Side-chain swaps in a nanobody against a bacterial acetolactate synthase small subunit protein

The target was a bacterial acetolactate synthase small subunit C-terminal domain-containing protein, or possibly one domain of it: MNQPKSTLTRELALVRVITDCQEDALRVVGAWSGRLIELSESYFTVELSATPDRVSGFLERLADHGQVTVVRSGALSLG

The starting binder was this nanobody: QVQLVESGGGLVQAGGSLRLSCAASGYTPGIIANGWYRQAPGKERELVAGIFTDNGKRYYADSVKGRFTISRDNAKNTVYLQMNSLKPEDTAVYYCAAIVRDGGLYMYWGQGTQVTVSS

Backbone model:
Amino acid sequence: MNQPKSTLTRELALVRVITDCQEDALRVVGAWSGRLIELSESYFTVELSATPDRVSGFLERLADHGQVTVVRSGALSLG
Amino acid sequence: QVQLVESGGGLVQAGGSLRLSCAASGYTPGIIANGWYRQAPGKERELVAGIFTDNGKRYYADSVKGRFTISRDNAKNTVYLQMNSLKPEDTAVYYCAAIVRDGGLYMYWGQGTQVTVSS
């Protein structure tokens, strides 16, 4: 009974993925509607704006494909 | 689906220049980024330069900064790599890549073009 009242809860995450298999990791990014914002030799960086639970799920799926470093804004709620 | 065709590779003396081209066809509006990768024999493929189609933000590997320039001609759906001051260490097969948003994110590759830099 203690579910969030509002779908306006949002969290911004900036996620760096170090991976040997960019294609597999990018499929996860696409499936979770992440935005690719930086591409580098051994890593890429993704931005995701979603509920905190979806951010956590995203990080779990990315961890299957490489080392994940994240900075999270914390949940923002309107109301 | 996106098809990529590289051209412009060859043999060049150290200190020389080459310009690689990569023509894209197919679902080209979905391309969000292009990259040039290279692979020397016995080594892993490495990203050399990248460019985002929307804002033109560019990435260069430290080993090529100041010598290589990536650019894109949106009207021709063609990405270029201008390679100046070439070194024997730049010898590799160079691959063009595209990252495409089409419901998901997908990566497409060209067949590669050989660059050989002699001393």

The site comprised a target helix (Q22 to G30), a strand (R35 to L39) and the flanking loop residues S33, G34, S40 and E41. Numbering is sequential along each chain and follows no antibody scheme. Nothing was measured; all structures and outcomes were computed. Each variant was made from the best design so far, the incumbent.

Variant 1, Y59G, removed a CDR2 tyrosine that lay against target S40 and E41 and hydrogen-bonded to the E41 backbone. Predicted binding resembled that of the incumbent, which stayed. The glycine only grazed target L39, but binder A61 now reached target E41 and binder M107 reached target L26, perhaps making up for the missing ring.

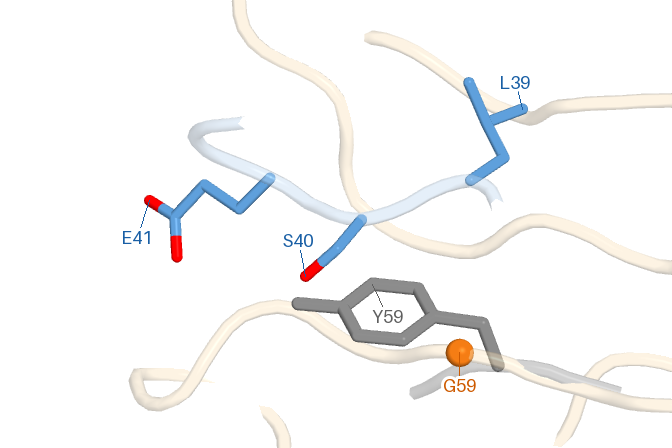
Y59G beside target L39, S40 and E41, with the old side chain gray, the new residue orange and the target blue. Only one of the repeated predictions is pictured each time, with dashes for its possible hydrogen bonds; the description keeps to bonds found in a majority of the models.

Variant 2, Y59G+M107A, removed the same tyrosine and trimmed a CDR3 methionine that rested on target E23. Of the two designs, the incumbent was by far the better predicted binder. The variant could not be placed reliably on the target. Since Y59G alone was tolerated, losing the methionine probably did the damage, by itself or because it could no longer compensate for the tyrosine.

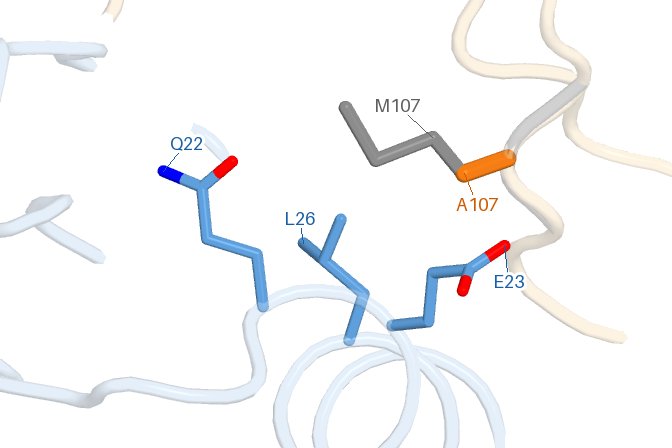
M107A, laid onto the earlier design's pose, with target Q22, E23 and L26.

Variant 3, R101G, took out a CDR3 arginine that hydrogen-bonded to the backbone of target G34. The modelled interaction lost strength against the incumbent. Glycine made no lasting contact. The lost bond is a likely cause, and glycine may also have loosened the loop.

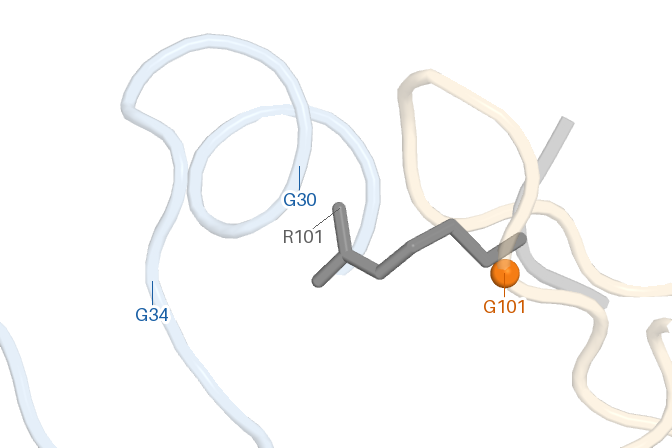
R101G with target G30 and G34.

Variant 4, L105M, changed a CDR3 leucine that sat on L26, V29 and G30 of the target helix. Predicted binding surpassed that of the incumbent, and the swap was carried forward. Methionine kept target L26 and V29 and traded G30 for L36 on the strand, while binder M107 gained target L26. A flexible, unbranched chain may have fitted better into the hydrophobic patch between helix and strand.

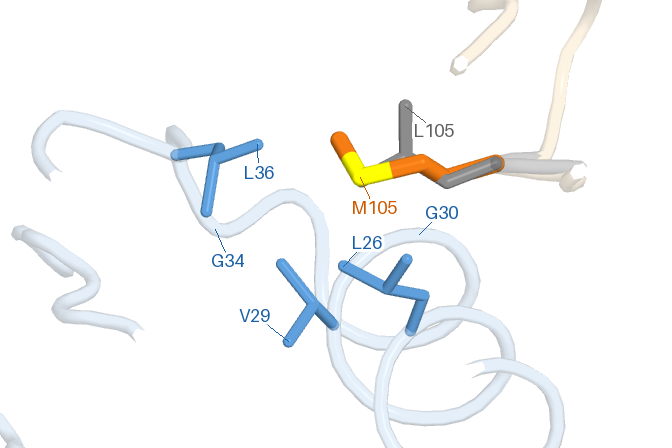
L105M with target L26, V29, G30 and L36.

Variant 5, I32V, shortened a CDR1 isoleucine that leaned on target L36. The better predicted binder of the pair was the incumbent. The nanobody took a different pose, in which valine just brushed target L39. Losing a methyl group may have unsettled the original fit, though the shift makes a local cause hard to assign.

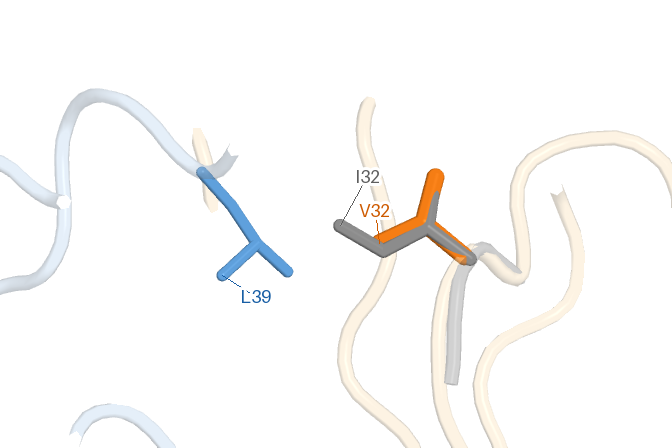
I32V near target L39, with the old binder laid onto the new pose.

Variant 6 was F52V+Y106N. The CDR2 phenylalanine had covered target L36 through L39, and the CDR3 tyrosine had hardly reached target R27. The computed interaction gained strength, so both swaps joined L105M in the incumbent. Valine contacted only target E38, and the asparagine hydrogen-bonded to target R27. Binder N55 gained a hydrogen bond to the target I37 backbone and binder K57 met target E38, although binder Y59 lost its backbone bond. A smaller residue at 52 may have let CDR2 approach the strand, but neither swap was tested alone.

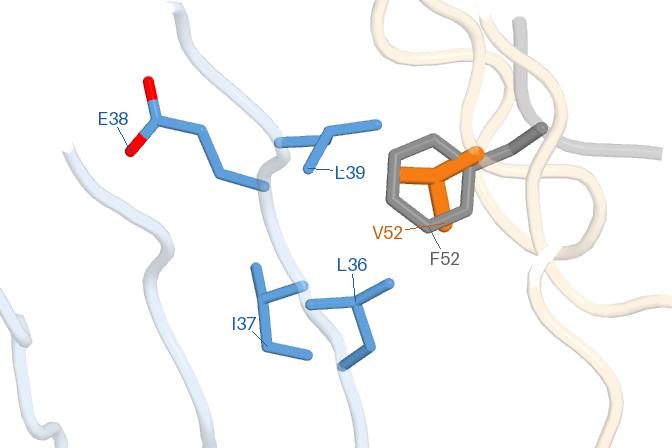
F52V along target L36, I37, E38 and L39.

Variant 7, I32L+D54S, altered the isoleucine on target L36 and a CDR2 aspartate at the fringe of target R35. Predicted binding trailed far behind the incumbent's. Leucine held no steady contact, and serine only skimmed target L36. Different branching may have spoiled the packing at 32, while serine removed a negative charge near the target's arginine; either could have contributed.

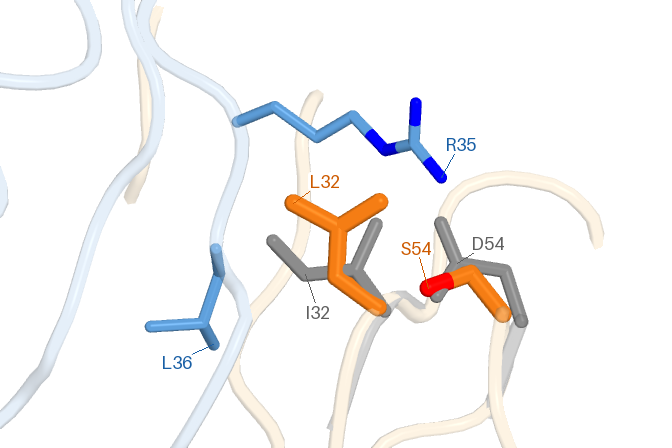
I32L+D54S with target R35 and L36.

Variant 8, V52I+I99E, changed the valine on target E38 and a CDR3 isoleucine seated on target L26 and L39. Between variant and incumbent, the prediction heavily favored the incumbent. No dependable pose emerged, so there were no new contacts to read. Burying a carboxylate among leucines is usually costly, which makes I99E the likelier culprit, though added bulk at 52 cannot be excluded.

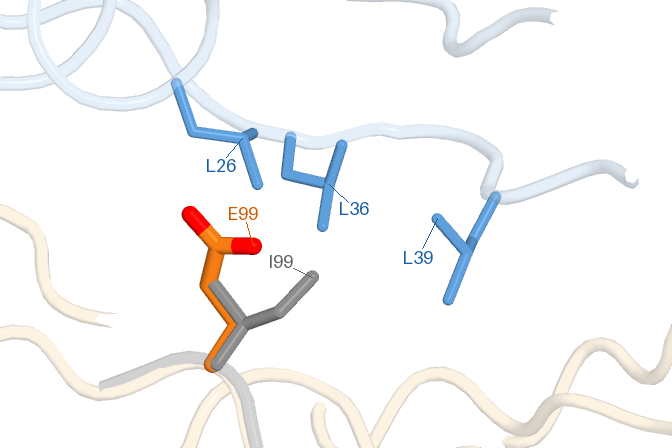
I99E, laid onto the earlier design's pose, with target L26, L36 and L39.

Variant 9, I32V+K57L, shortened the isoleucine on target L36 and replaced a CDR2 lysine lying along target E38. The modelled interaction grew stronger than the incumbent's, and both swaps were kept. Valine scarcely touched target L36, while leucine stayed against target E38. These contacts do not explain the gain, especially as a positive charge beside a glutamate was given up. I32V alone had hurt earlier, so either K57L outweighed it or the remodelled interface tolerated it better.

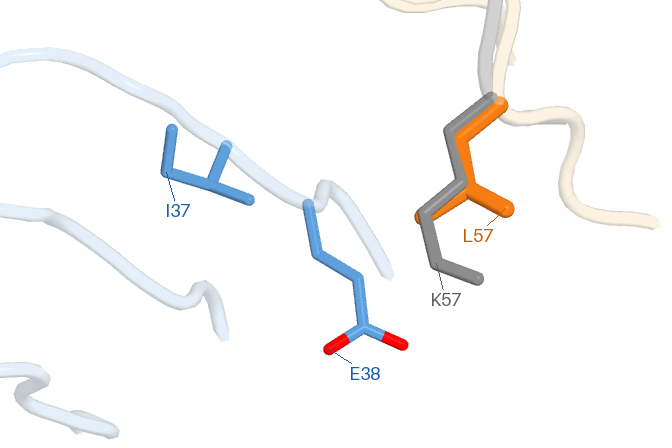
K57L with target I37 and E38.

Variant 10 was V52P+Y59K. By then the valine contacted target I37 and E38, and the tyrosine still covered target S40 and E41. Predicted binding fell short of the incumbent's. Proline kept only target I37. Lysine lay against target E38 and S40, forming a salt bridge with the former, and binder A61 picked up target E41. An exposed salt bridge often earns little, and it may not have repaid the lost packing or any backbone strain from proline.

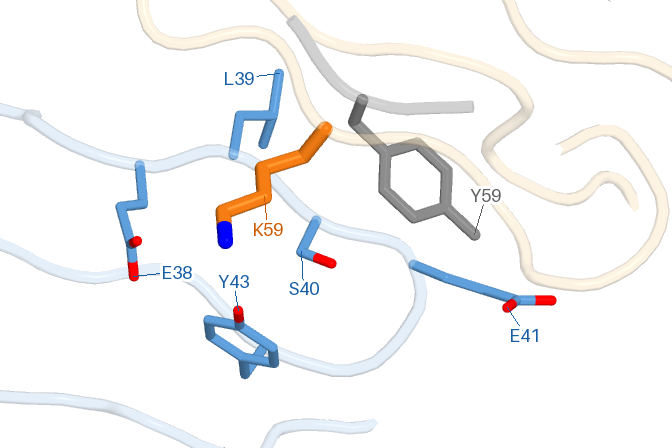
Y59K with target E38, S40 and E41.

Variant 11, V52S, put a small polar residue in place of the valine on target I37 and E38. Of the two, the incumbent was expected to bind much better. Serine hydrogen-bonded to the target I37 backbone, binder V32 settled onto target L36, and binder D54 formed a salt bridge with target R35. This single swap suggests that valine's nonpolar packing against the strand was worth more than all those additions.

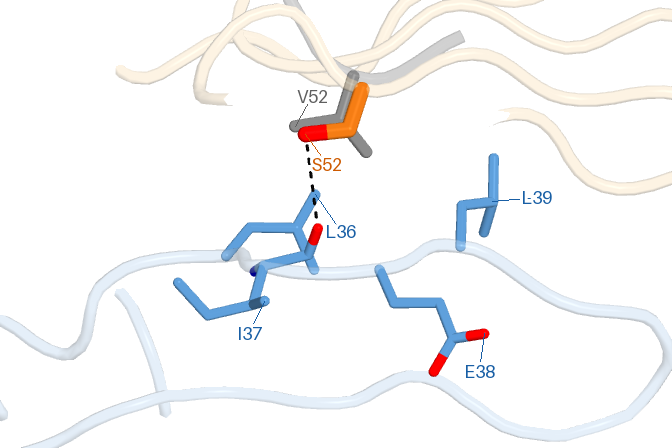
V52S beside target L36, I37, E38 and L39.

Variant 12, I99L+M107I, made two conservative CDR3 swaps. The isoleucine had touched target L26, L36 and L39, and the methionine target E23 and L26. The computed interaction lost a great deal of strength against the incumbent. Leucine retained only target L26, and the new isoleucine only target E23. Binder V52 lost target I37, and binder W109 lost its hydrogen bond to target E23. Binder D54 paired with target R35 and binder M105 reached target G30, to little avail. Shape apparently mattered here as well as hydrophobicity, though the two swaps cannot be separated.

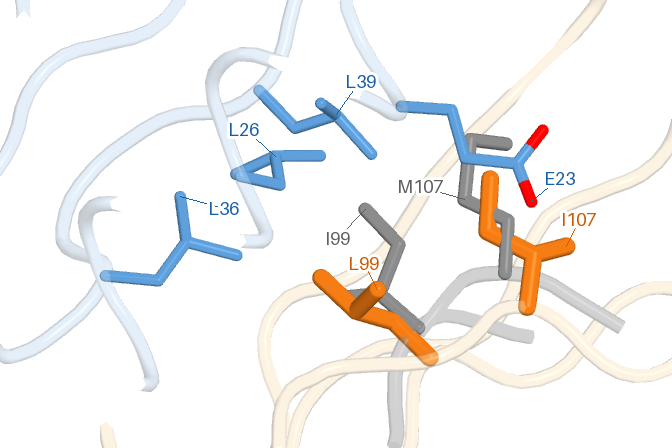
I99L+M107I with target E23, L26, L36 and L39.

Variant 13, D54E+M105L, lengthened the aspartate at the edge of target R35 and L36 and reverted the methionine on target L26 and V29. Predicted binding was comparable to the incumbent's, and neither swap was adopted. Glutamate made a salt bridge with target R35, and leucine held the same helix residues. The bridge may have offset the reversion, or methionine's advantage may have faded once it no longer reached target L36.

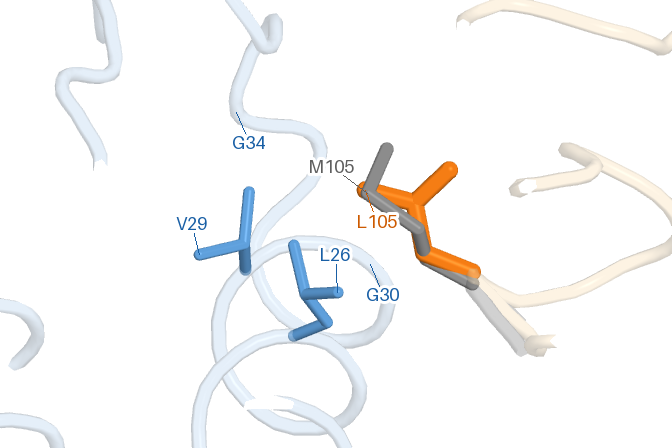
M105L with target L26, V29, G30 and G34.

Variant 14, D54L+Y59P, replaced that same aspartate near target R35 and L36, along with the tyrosine on target S40 and E41. The stronger binder in the prediction was the incumbent. The nanobody docked differently, with leucine on target R27 and proline on target L36. Because glycine at 59 had been tolerated earlier, proline's backbone constraint or the new hydrophobe at 54 seems a likelier cause than loss of the ring.

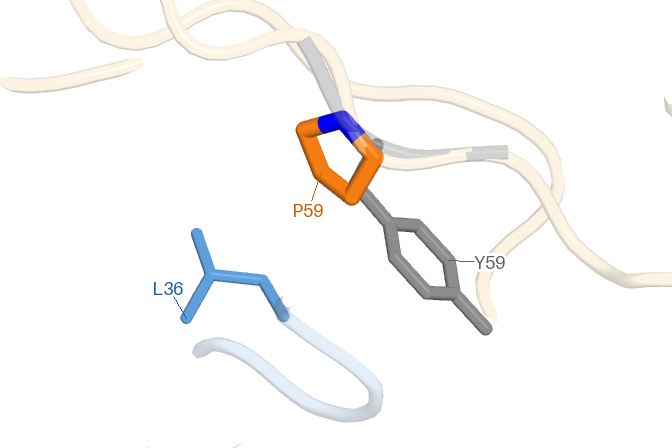
Y59P near target L36, with the old binder laid onto the new pose.

Variant 15, R101Q+M105Y, changed the arginine bonded to the target G34 backbone and the methionine on target L26 and V29. The modelled interaction weakened relative to the incumbent. Tyrosine spread over target L26, V29, G30 and L36 and hydrogen-bonded to the G34 and L36 backbones, while binder D54 bridged to target R35. However, glutamine found no stable partner, and binder I99 lost target L36. The missing arginine probably mattered, as with R101G, and the ring may have crowded I99.

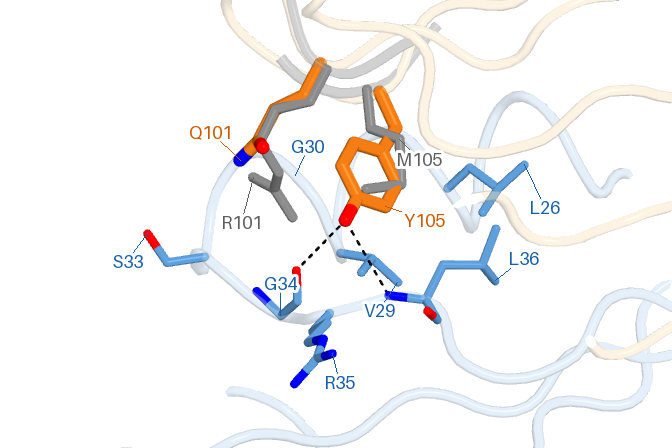
R101Q+M105Y with target L26, V29, G30, G34 and L36.

Variant 16, V52H+Y59K, replaced the valine on target I37 and E38 and the tyrosine on target S40 and E41. Of the pair, the incumbent was the better predicted binder by a wide margin. Histidine touched target I37 and hydrogen-bonded to the target L36 backbone. Lysine again lay on target S40 and bridged to target E38, and binder V32 and M105 both gained target L36. With Y59K shared, the steeper drop than in variant 10 suggests that a bulky, polar histidine suited 52 even less than proline.

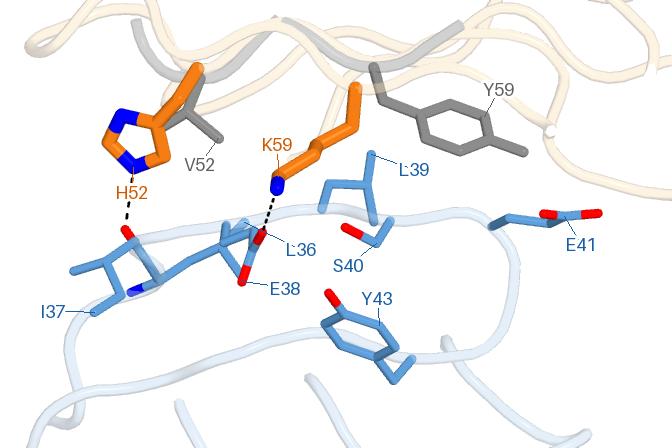
V52H+Y59K along target L36 through E41.

The best design overall was variant 9, carrying I32V+F52V+K57L+L105M+Y106N. It was predicted to bind far better than the start, with moderate confidence in the modelled interface.

Its sequence was: QVQLVESGGGLVQAGGSLRLSCAASGYTPGIVANGWYRQAPGKERELVAGIVTDNGLRYYADSVKGRFTISRDNAKNTVYLQMNSLKPEDTAVYYCAAIVRDGGMNMYWGQGTQVTVSS

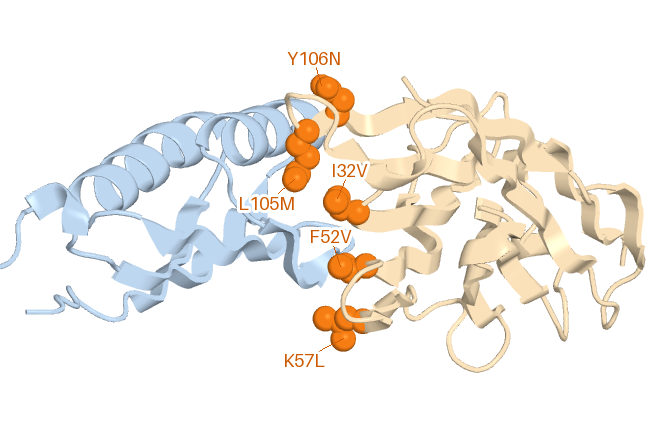
The final complex, with the target pale blue, the binder pale orange and side chains that differ from the start as orange spheres.

The predictions favored a binder that fitted CDR3 closely to the hydrophobic patch of target L26, V29, L36 and L39. That meant isoleucine at 99, methionine at 107 spanning target E23 and L26, and methionine at 105, although leucine there did as well alongside D54E. They also favored arginine at 101 for its bond to the target G34 backbone. Along the target strand, they preferred a compact, nonpolar valine at 52, with binder N55 bonding to the target I37 backbone and binder L57 on target E38. Framework L47 covered target L39 to E41 and framework W109 bonded to target E23, though neither they nor N55 were varied. Binder Y59 covered the target loop but was dispensable in the starting design.

The predictions disfavored polar residues at 52 and loss of the arginine at 101. Paired swaps also argued against charge at 99, shortening or rebranching at 99 and 107, leucine at 32, and proline in CDR2. Extra salt bridges to target R35 or E38 never came with a predicted gain, so they looked a poor trade for well-fitted packing.